The target is a bacterial acylphosphatase.

Target sequence: MKRLEAKAFGIVQGVFYRAFARRHARTLGITGTVRNLEDGSVEVIAEGDPALLIEFLGKLKEGSFFSKVQNIQAEYKESTGGFSGFNIEG

Starting nanobody (both chains are numbered sequentially): EVQLVESGGGLVQTGGSLRLSCTASGSISSFSLLGWYRQVPGTQYELVAGILSSGSTKYEDSVKGRFTISRDNAKNTLYLQMNSLKPEDTGMYYCAGDSPREAPVSWGQGTQVTVSS

Computed backbone of the complex, before any changes:
């Protein structure tokens, strides 16, 4: 189990990006959170199998129907085990 | 939290039409994006059509030319006009909205669309 911490930049708020992230995370069995940040970016924290996290990051780079993902900052860490599902937090 | 309630589904023959409505408990003008999703049996939810606050629309390729999304801000209602329906359009249809400041509005129970051959 690994932890992906990602921050997506671009046209990513108000375009169903958080709902897109939640849908794919739940399909892959990934736990964590997604939220809008005040700087206009979206923060994603995801925990799961490393191979599935790589696939999930690929989806985050593709983005939702109306989004335009310009850049993603991503970092892998050890899992904390602190999530019971994947939820939108803000 | 704004609640969204879908209606207008039903049983229709191939080639027929239906108009779906999505009524909000509050103002829909606060959403930057409103859309219709569907879940066809055995598939994941997919975005069928969306409308931005600017009025710009976007459609899934399989429904382009057949479906039209629109909204009436005064009535707090989002519409989906579905023409030339096919059996492949059968599914549960949901509306949803998004904005930069608020969590996405939860999905209602949906409205069933069944297209018979």
């Amino acid at each position: 189990m690994k932890r992906l911490e990602a921050k997506a930049f671009g046209i990513v708020q108000g375009v169903f990006y958080r709902a897109f992230a939640r849908r794919h995370a739940r399909t892959l069995g990934i736990t964590g959170t997604v939220r809008n940040l005040e700087d206009g970016s979206v923060e994603v924290i995801a925990e799961g199998d490393p191979a599935l996290l790589i696939e999930f990051l690929g989806k985050l780079k593709e983005g939702s129907f109306f989004s335009k993902v310009q850049n993603i900052q991503a970092e892998y860490k050890e899992s904390t085990g602190g999530f019971s599902g994947f939820n939108i937090e803000g | 939290e704004v609640q969204l309630v879908e209606s207008g589904g039903g049983l229709v023959q191939t080639g027929g039409s239906l108009r779906l409505s999505c009524t909000a408990s509050g103002s829909i003008s606060s959403f930057s994006l409103l859309g219709w999703y569907r879940q066809v049996p055995g598939t994941q939810y997919e975005l069928v059509a969306g409308i931005l606050s600017s009025g710009s629309t976007k459609y899934e390729d399989s429904v382009k030319g057949r479906f039209t999304i629109s909204r009436d801000n005064a009535k707090n209602t989002l519409y989906l006009q579905m023409n030339s329906l096919k059996p492949e359009d059968t599914g549960m249809y949901y509306c949803a909205g998004d904005s930069p400041r608020e969590a996405p509005v939860s999905w209602g129970q949906g409205t069933q669309v069944t297209v018979s051959s």

All the structures and binding outcomes here come from computation, and none has been measured.

The first candidate is P104G, in the binder's CDR3, where the proline rests against the target's Arg18 and Ile88. The mutation is predicted to leave binding about the same, so the starting design remains the baseline. Glycine only grazes those residues, but the binder's Ala103 gains a backbone hydrogen bond to Arg18, and its Leu47 and Val105 reach the target's Phe16. These gains may offset the missing ring.

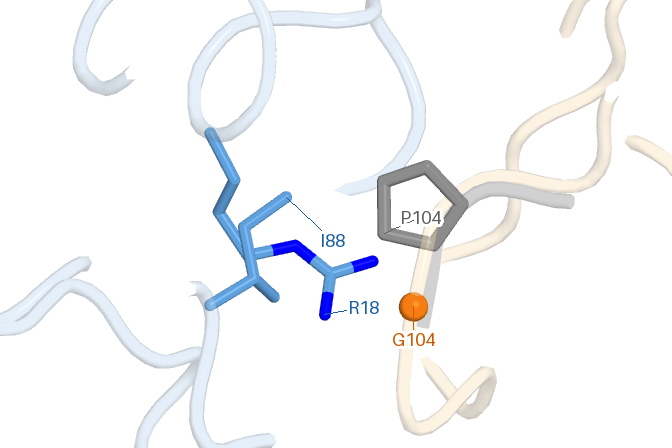
P104G beside the target's Arg18 and Ile88, with the old side chain in gray, the new one in orange and target residues in blue. Dashes in these pictures mark polar contacts in a single prediction; the description keeps to bonds found in a majority of the models.

Next door in CDR3 is V105I, at a valine with no steady hold on the target. After this mutation the binder is predicted to bind far more tightly, and the candidate becomes the baseline. Ile105 lies against the target's Phe16, Arg18 and Ala19, so one extra carbon seems enough to bridge a gap and bury hydrophobic surface. The binder's Leu47 also reaches Phe16, and the loop's backbone bonds shift: Arg101 now bonds to the target's Gln13 and Asn36, while Pro100 and Glu102 give up their bonds to Asn36 and Arg18, respectively.

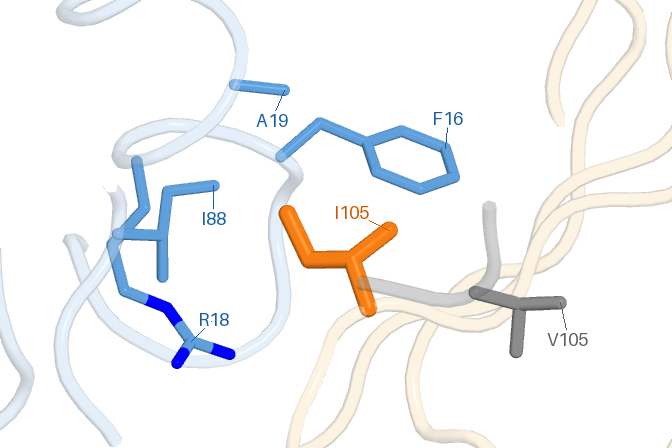
V105I with the target's Phe16, Arg18, Ala19 and Ile88.

S99G removes a CDR3 serine that only brushes the target's Gly14, Arg18 and Asn36. In the prediction this is a large setback, and the baseline stays. The model can no longer place the binder reliably. Such faint contacts hardly explain that, but glycine may loosen the loop right beside the binder's Asp98, which forms a salt bridge with the target's Arg18.

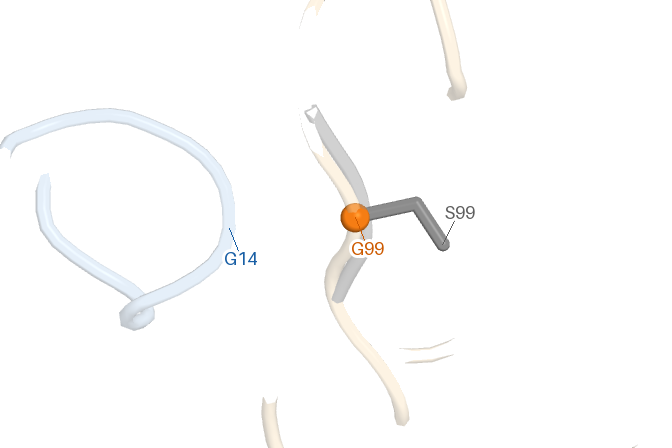
S99G near the target's Gly14.

In CDR1, L33N replaces a leucine nestled among the target's Val15, Phe16 and Phe66. It is predicted to make binding far worse and is dropped. No dependable arrangement of the complex emerges. Asparagine is close to leucine in size, so the likely trouble is a polar amide among hydrocarbon side chains that cannot satisfy it.

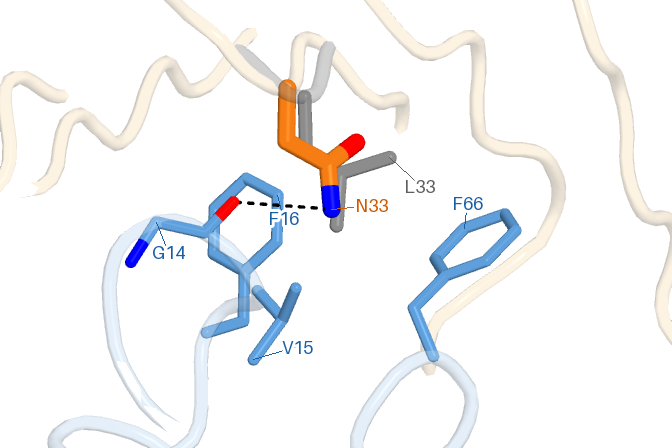
L33N with the target's Gly14, Val15, Phe16 and Phe66.

L52Y changes a CDR2 leucine that leans on the target's Phe66. With tyrosine here, the binder is expected to bind more loosely than the baseline, which is kept. The ring still meets Phe66, but the binder's Leu47 leaves the target's Phe16, and the CDR3 backbone bonds slip back from Arg101 to Pro100 and Glu102. The bulkier side chain may nudge the whole binder out of its better seating.

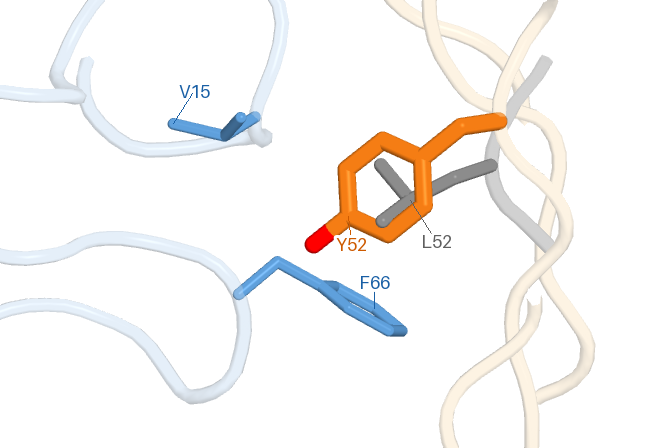
L52Y with the target's Val15 and Phe66.

Back in CDR1, L34S alters a leucine with only a glancing contact to the target's Phe16. The computed result is a large setback, so it is not carried forward. The binder's position on the target becomes uncertain. This leucine probably points into the nanobody's own core, where serine would leave a cavity and unsettle the neighboring binding residues.

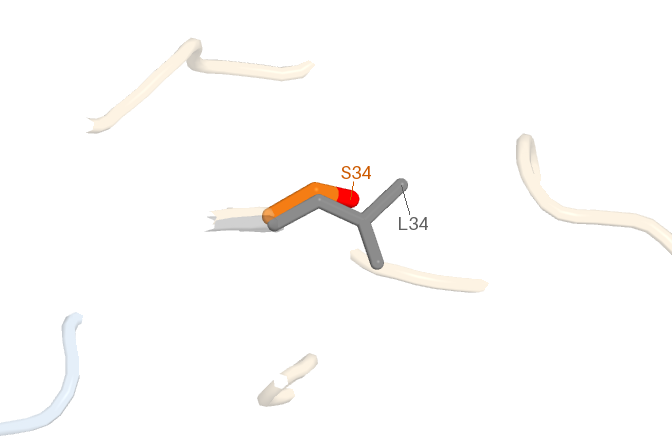
L34S, with no target residue close enough to be drawn.

L52R returns to the CDR2 leucine lying against the target's Phe66. This mutation is predicted to weaken binding, and Leu52 stays. Arginine keeps the contact and even adds a hydrogen bond to the Phe66 backbone, which may not repay the cost of confining a long, charged side chain. Taken with tyrosine, it suggests that this spot prefers something compact and nonpolar.

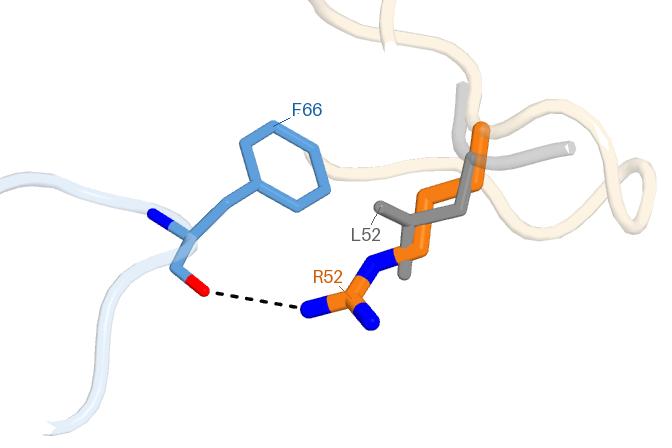
L52R beside the target's Phe66.

L33V revisits the CDR1 leucine that touches the target's Val15, Phe16 and Phe66. After this mutation the binder is predicted to bind more tightly, and the new baseline carries both V105I and L33V. Valine keeps the same partners, although the binder's Leu47 loses a contact with Phe66. The contacts alone do not explain the gain. Perhaps the shorter, stiffer side chain fits more easily while retaining the hydrophobic character that asparagine lacks.

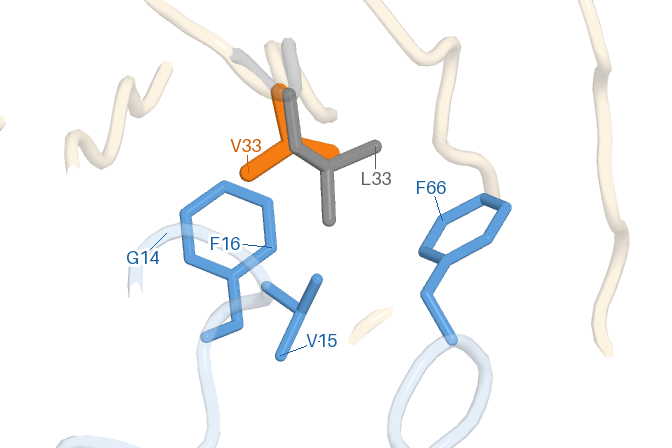
L33V with the target's Gly14, Val15, Phe16 and Phe66.

E102S replaces a CDR3 glutamate that sits against Gly90, the target's last residue. The prediction is a neutral change, leaving the baseline in place. Serine makes only light contact with the target's Asn36 and Gly90, so the glutamate's length and charge seem to contribute little.

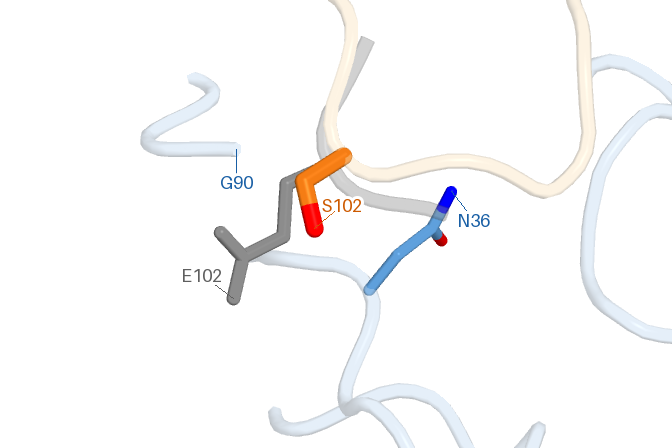
E102S near the target's Asn36 and Gly90.

S99T returns to the CDR3 serine that skims the target's Gly14, Arg18 and Asn36. It makes no real difference to predicted binding and is not adopted. Threonine skims the same residues, and a salt bridge between the binder's Glu46 and the target's Arg23 disappears at no evident cost. Since threonine serves where glycine does not, the position probably needs a side chain to help hold the loop's shape.

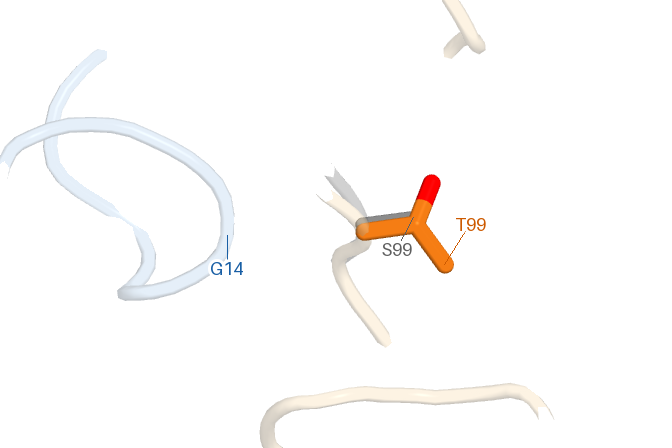
S99T near the target's Gly14.

G35N adds a side chain at the end of CDR1, where the glycine lies just within reach of the target's Phe16. The binder is now expected to bind far more loosely, and the baseline is unchanged. Asn35 presses against Phe16, while the binder's Leu47 loses that ring and its Glu46 loses the salt bridge to the target's Arg23. Glycine apparently leaves room for Phe16, and asparagine crowds that space with a polar group.

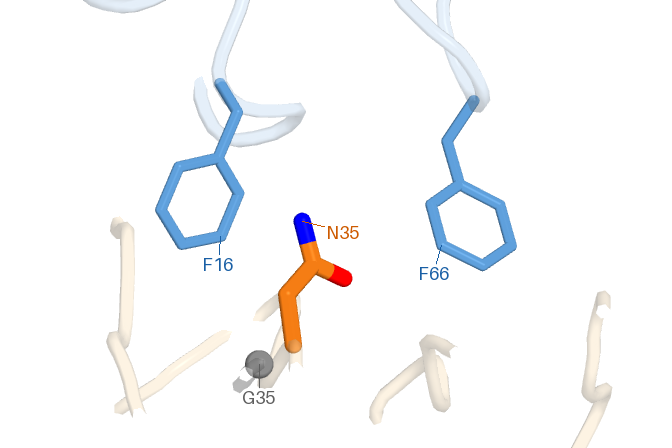
G35N with the target's Phe16 and Phe66.

The next candidate combines R101G, E102D and A103V in CDR3. In the baseline, the backbone of Arg101 bonds to the target's Gln13 and Asn36, Glu102 touches its Gly90, and the backbone of Ala103 bonds to its Arg18. Together the mutations are a predicted improvement, and all three enter the baseline. Gly101 and Val103 preserve the backbone bonds, while Asp102 sits loosely near the target's Arg35, Asn36, Glu89 and Gly90. The loop may adopt its bound shape more readily, but the contacts show no clear cause, and no single mutation can take the credit.

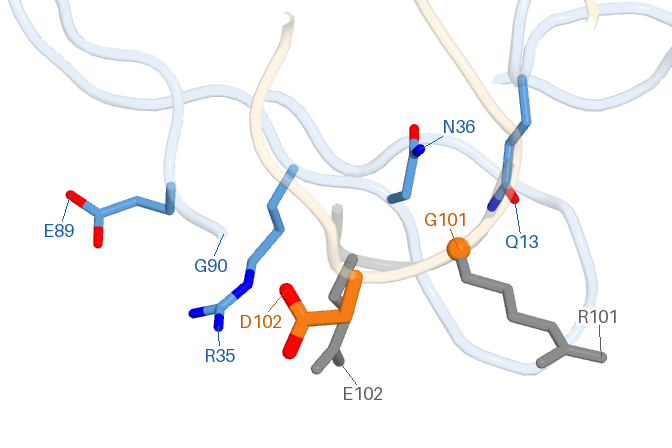
R101G and E102D with the target's Gln13, Arg35, Asn36, Glu89 and Gly90.

S32N, K58F and P100N then change all three CDRs at once. The binder's Ser32 bonds to the backbone of the target's Gly14, and its Pro100 rests on Gln13 and Gly14. Its Lys58 lies along the target's Phe65 and Phe66 and bonds to the Phe65 backbone. The combination is predicted to make binding far worse and is discarded. The model finds no convincing way to seat this binder. Phenylalanine cannot make the lysine's hydrogen bond, and losing proline may relax CDR3, but this candidate cannot separate the effects.

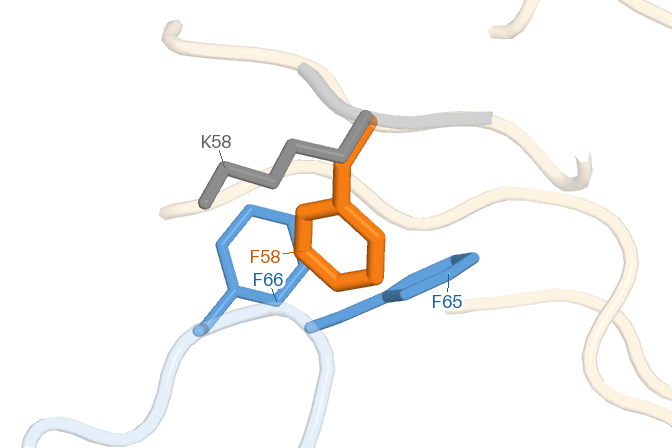
K58F beside the target's Phe65 and Phe66, with the variant laid onto the baseline's pose.

P104D changes the CDR3 proline, which by now only grazes the target's Arg18 and Gly90. After this mutation the binder is predicted to bind more loosely, so proline stays. Aspartate makes only faint contact with the target's Arg18 and Ile88, forming no salt bridge. The binder's Gly101 loses its bond to the target's Asn36, while Asp102 gains backbone bonds to Asn36 and Arg18, and Ile105 reaches Ile88. Glycine was tolerated here in the starting design, so the cost may come from an unpaired charge more than from the lost ring.

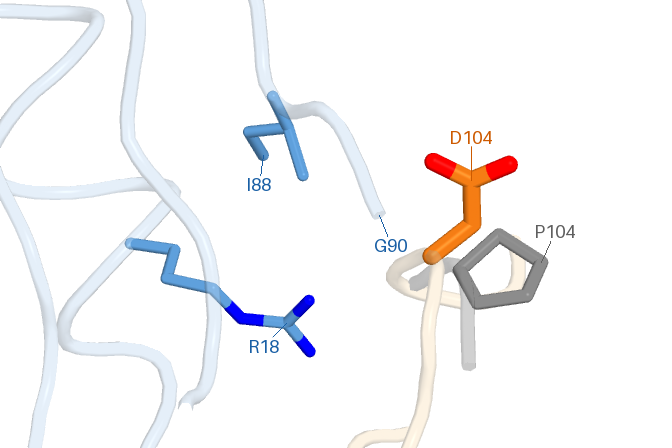
P104D with the target's Arg18, Ile88 and Gly90.

At the base of CDR3, A96Y enlarges an alanine that touches the target's Phe16. The modelled outcome is a large setback, and the baseline holds. Tyrosine contacts both Phe16 and the target's Ala19, but the binder's Tyr37 loses Phe16 and its Gln44 lets go of the target's Arg23. New contacts from the binder's Tyr45 to Arg23 and from Ile105 to Ile88 do not appear to compensate. As with G35N, added bulk seems to crowd the pocket that receives Phe16.

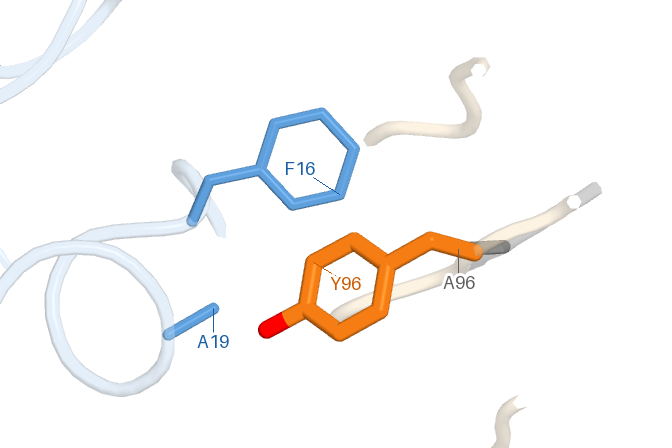
A96Y with the target's Phe16 and Ala19.

S32N now appears alone, at the CDR1 serine bonded to the backbone of the target's Gly14. Predicted binding is about the same, and serine is retained. Asparagine keeps the bond and adds some contact with Gly14, so either small polar residue seems to serve. This points to K58F, P100N or the combination as the trouble in the earlier triple mutant.

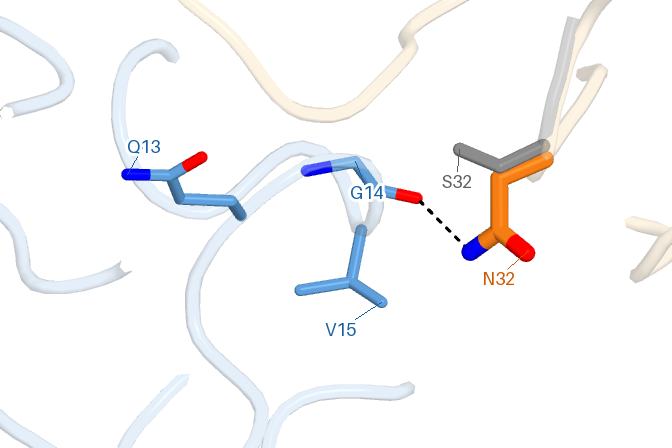
S32N with the target's Gln13, Gly14 and Val15.

G101L puts a side chain on the CDR3 glycine whose backbone bonds to the target's Gln13 and Asn36. With it the binder is expected to bind far more loosely, and the baseline stands. Those bonds vanish, leaving leucine just brushing Asn36. The binder's Gln44 also loses its bond to the target's Arg23, although Tyr45 gains one and Ile105 reaches the target's Ile88. Arginine supported the backbone bonds at position 101 earlier, so size alone is not the explanation. A branched, hydrophobic side chain may simply suit this polar spot poorly.

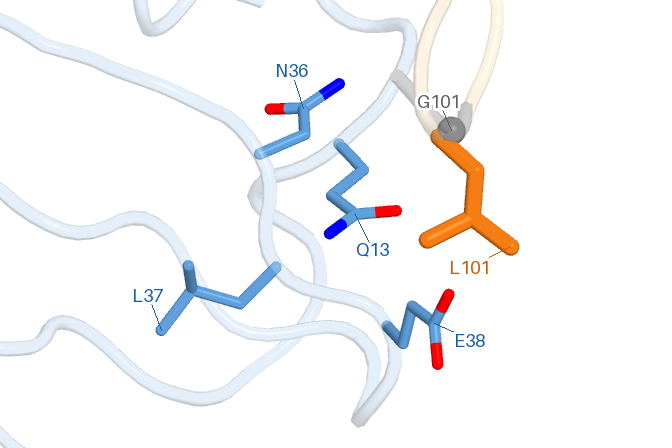
G101L with the target's Gln13, Asn36, Leu37 and Glu38.

The best design overall carries L33V, R101G, E102D, A103V and V105I. It is predicted to bind far better than the starting nanobody, with a confidently modelled interface.

Final sequence: EVQLVESGGGLVQTGGSLRLSCTASGSISSFSVLGWYRQVPGTQYELVAGILSSGSTKYEDSVKGRFTISRDNAKNTLYLQMNSLKPEDTGMYYCAGDSPGDVPISWGQGTQVTVSS

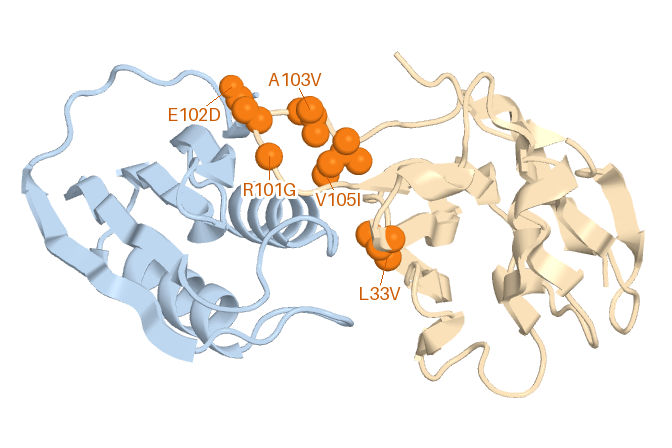
The whole final complex, with the target in pale blue, the binder in pale orange and the side chains that differ from the start as orange spheres.

For this target, the predictions favor a snug hydrophobic pocket around its Phe16, lined by the binder's Val33, Tyr37, Leu47, Ala96 and Ile105. Isoleucine at 105 gives the clearest gain, and valine is preferred at 33. Positions 35 and 96 do best kept small, with leucine behind the pocket at 34. The target's Phe65 and Phe66 are covered by the binder's Leu47, Leu52 and Lys58, and a compact nonpolar residue is favored at 52.

Polar contacts surround that center. The binder's Asp98 pairs with the target's Arg18 and bonds to the backbone of its Val15 and Phe16, and the binder's Gln44 and Glu46 meet the target's Arg23, though none of these binder residues is itself mutated in the run. A small polar residue at binder position 32 bonds to the target's Gly14. CDR3 does well with serine or threonine at 99, Pro100 against the target's Gln13 and Gly14, and the backbones of Gly101 and Val103 bonded to the target, while the side chain at 102 seems to matter little. The predictions disfavor asparagine at 33 or 35, serine at 34, tyrosine or arginine at 52, tyrosine at 96, glycine at 99, leucine at 101 and aspartate at 104.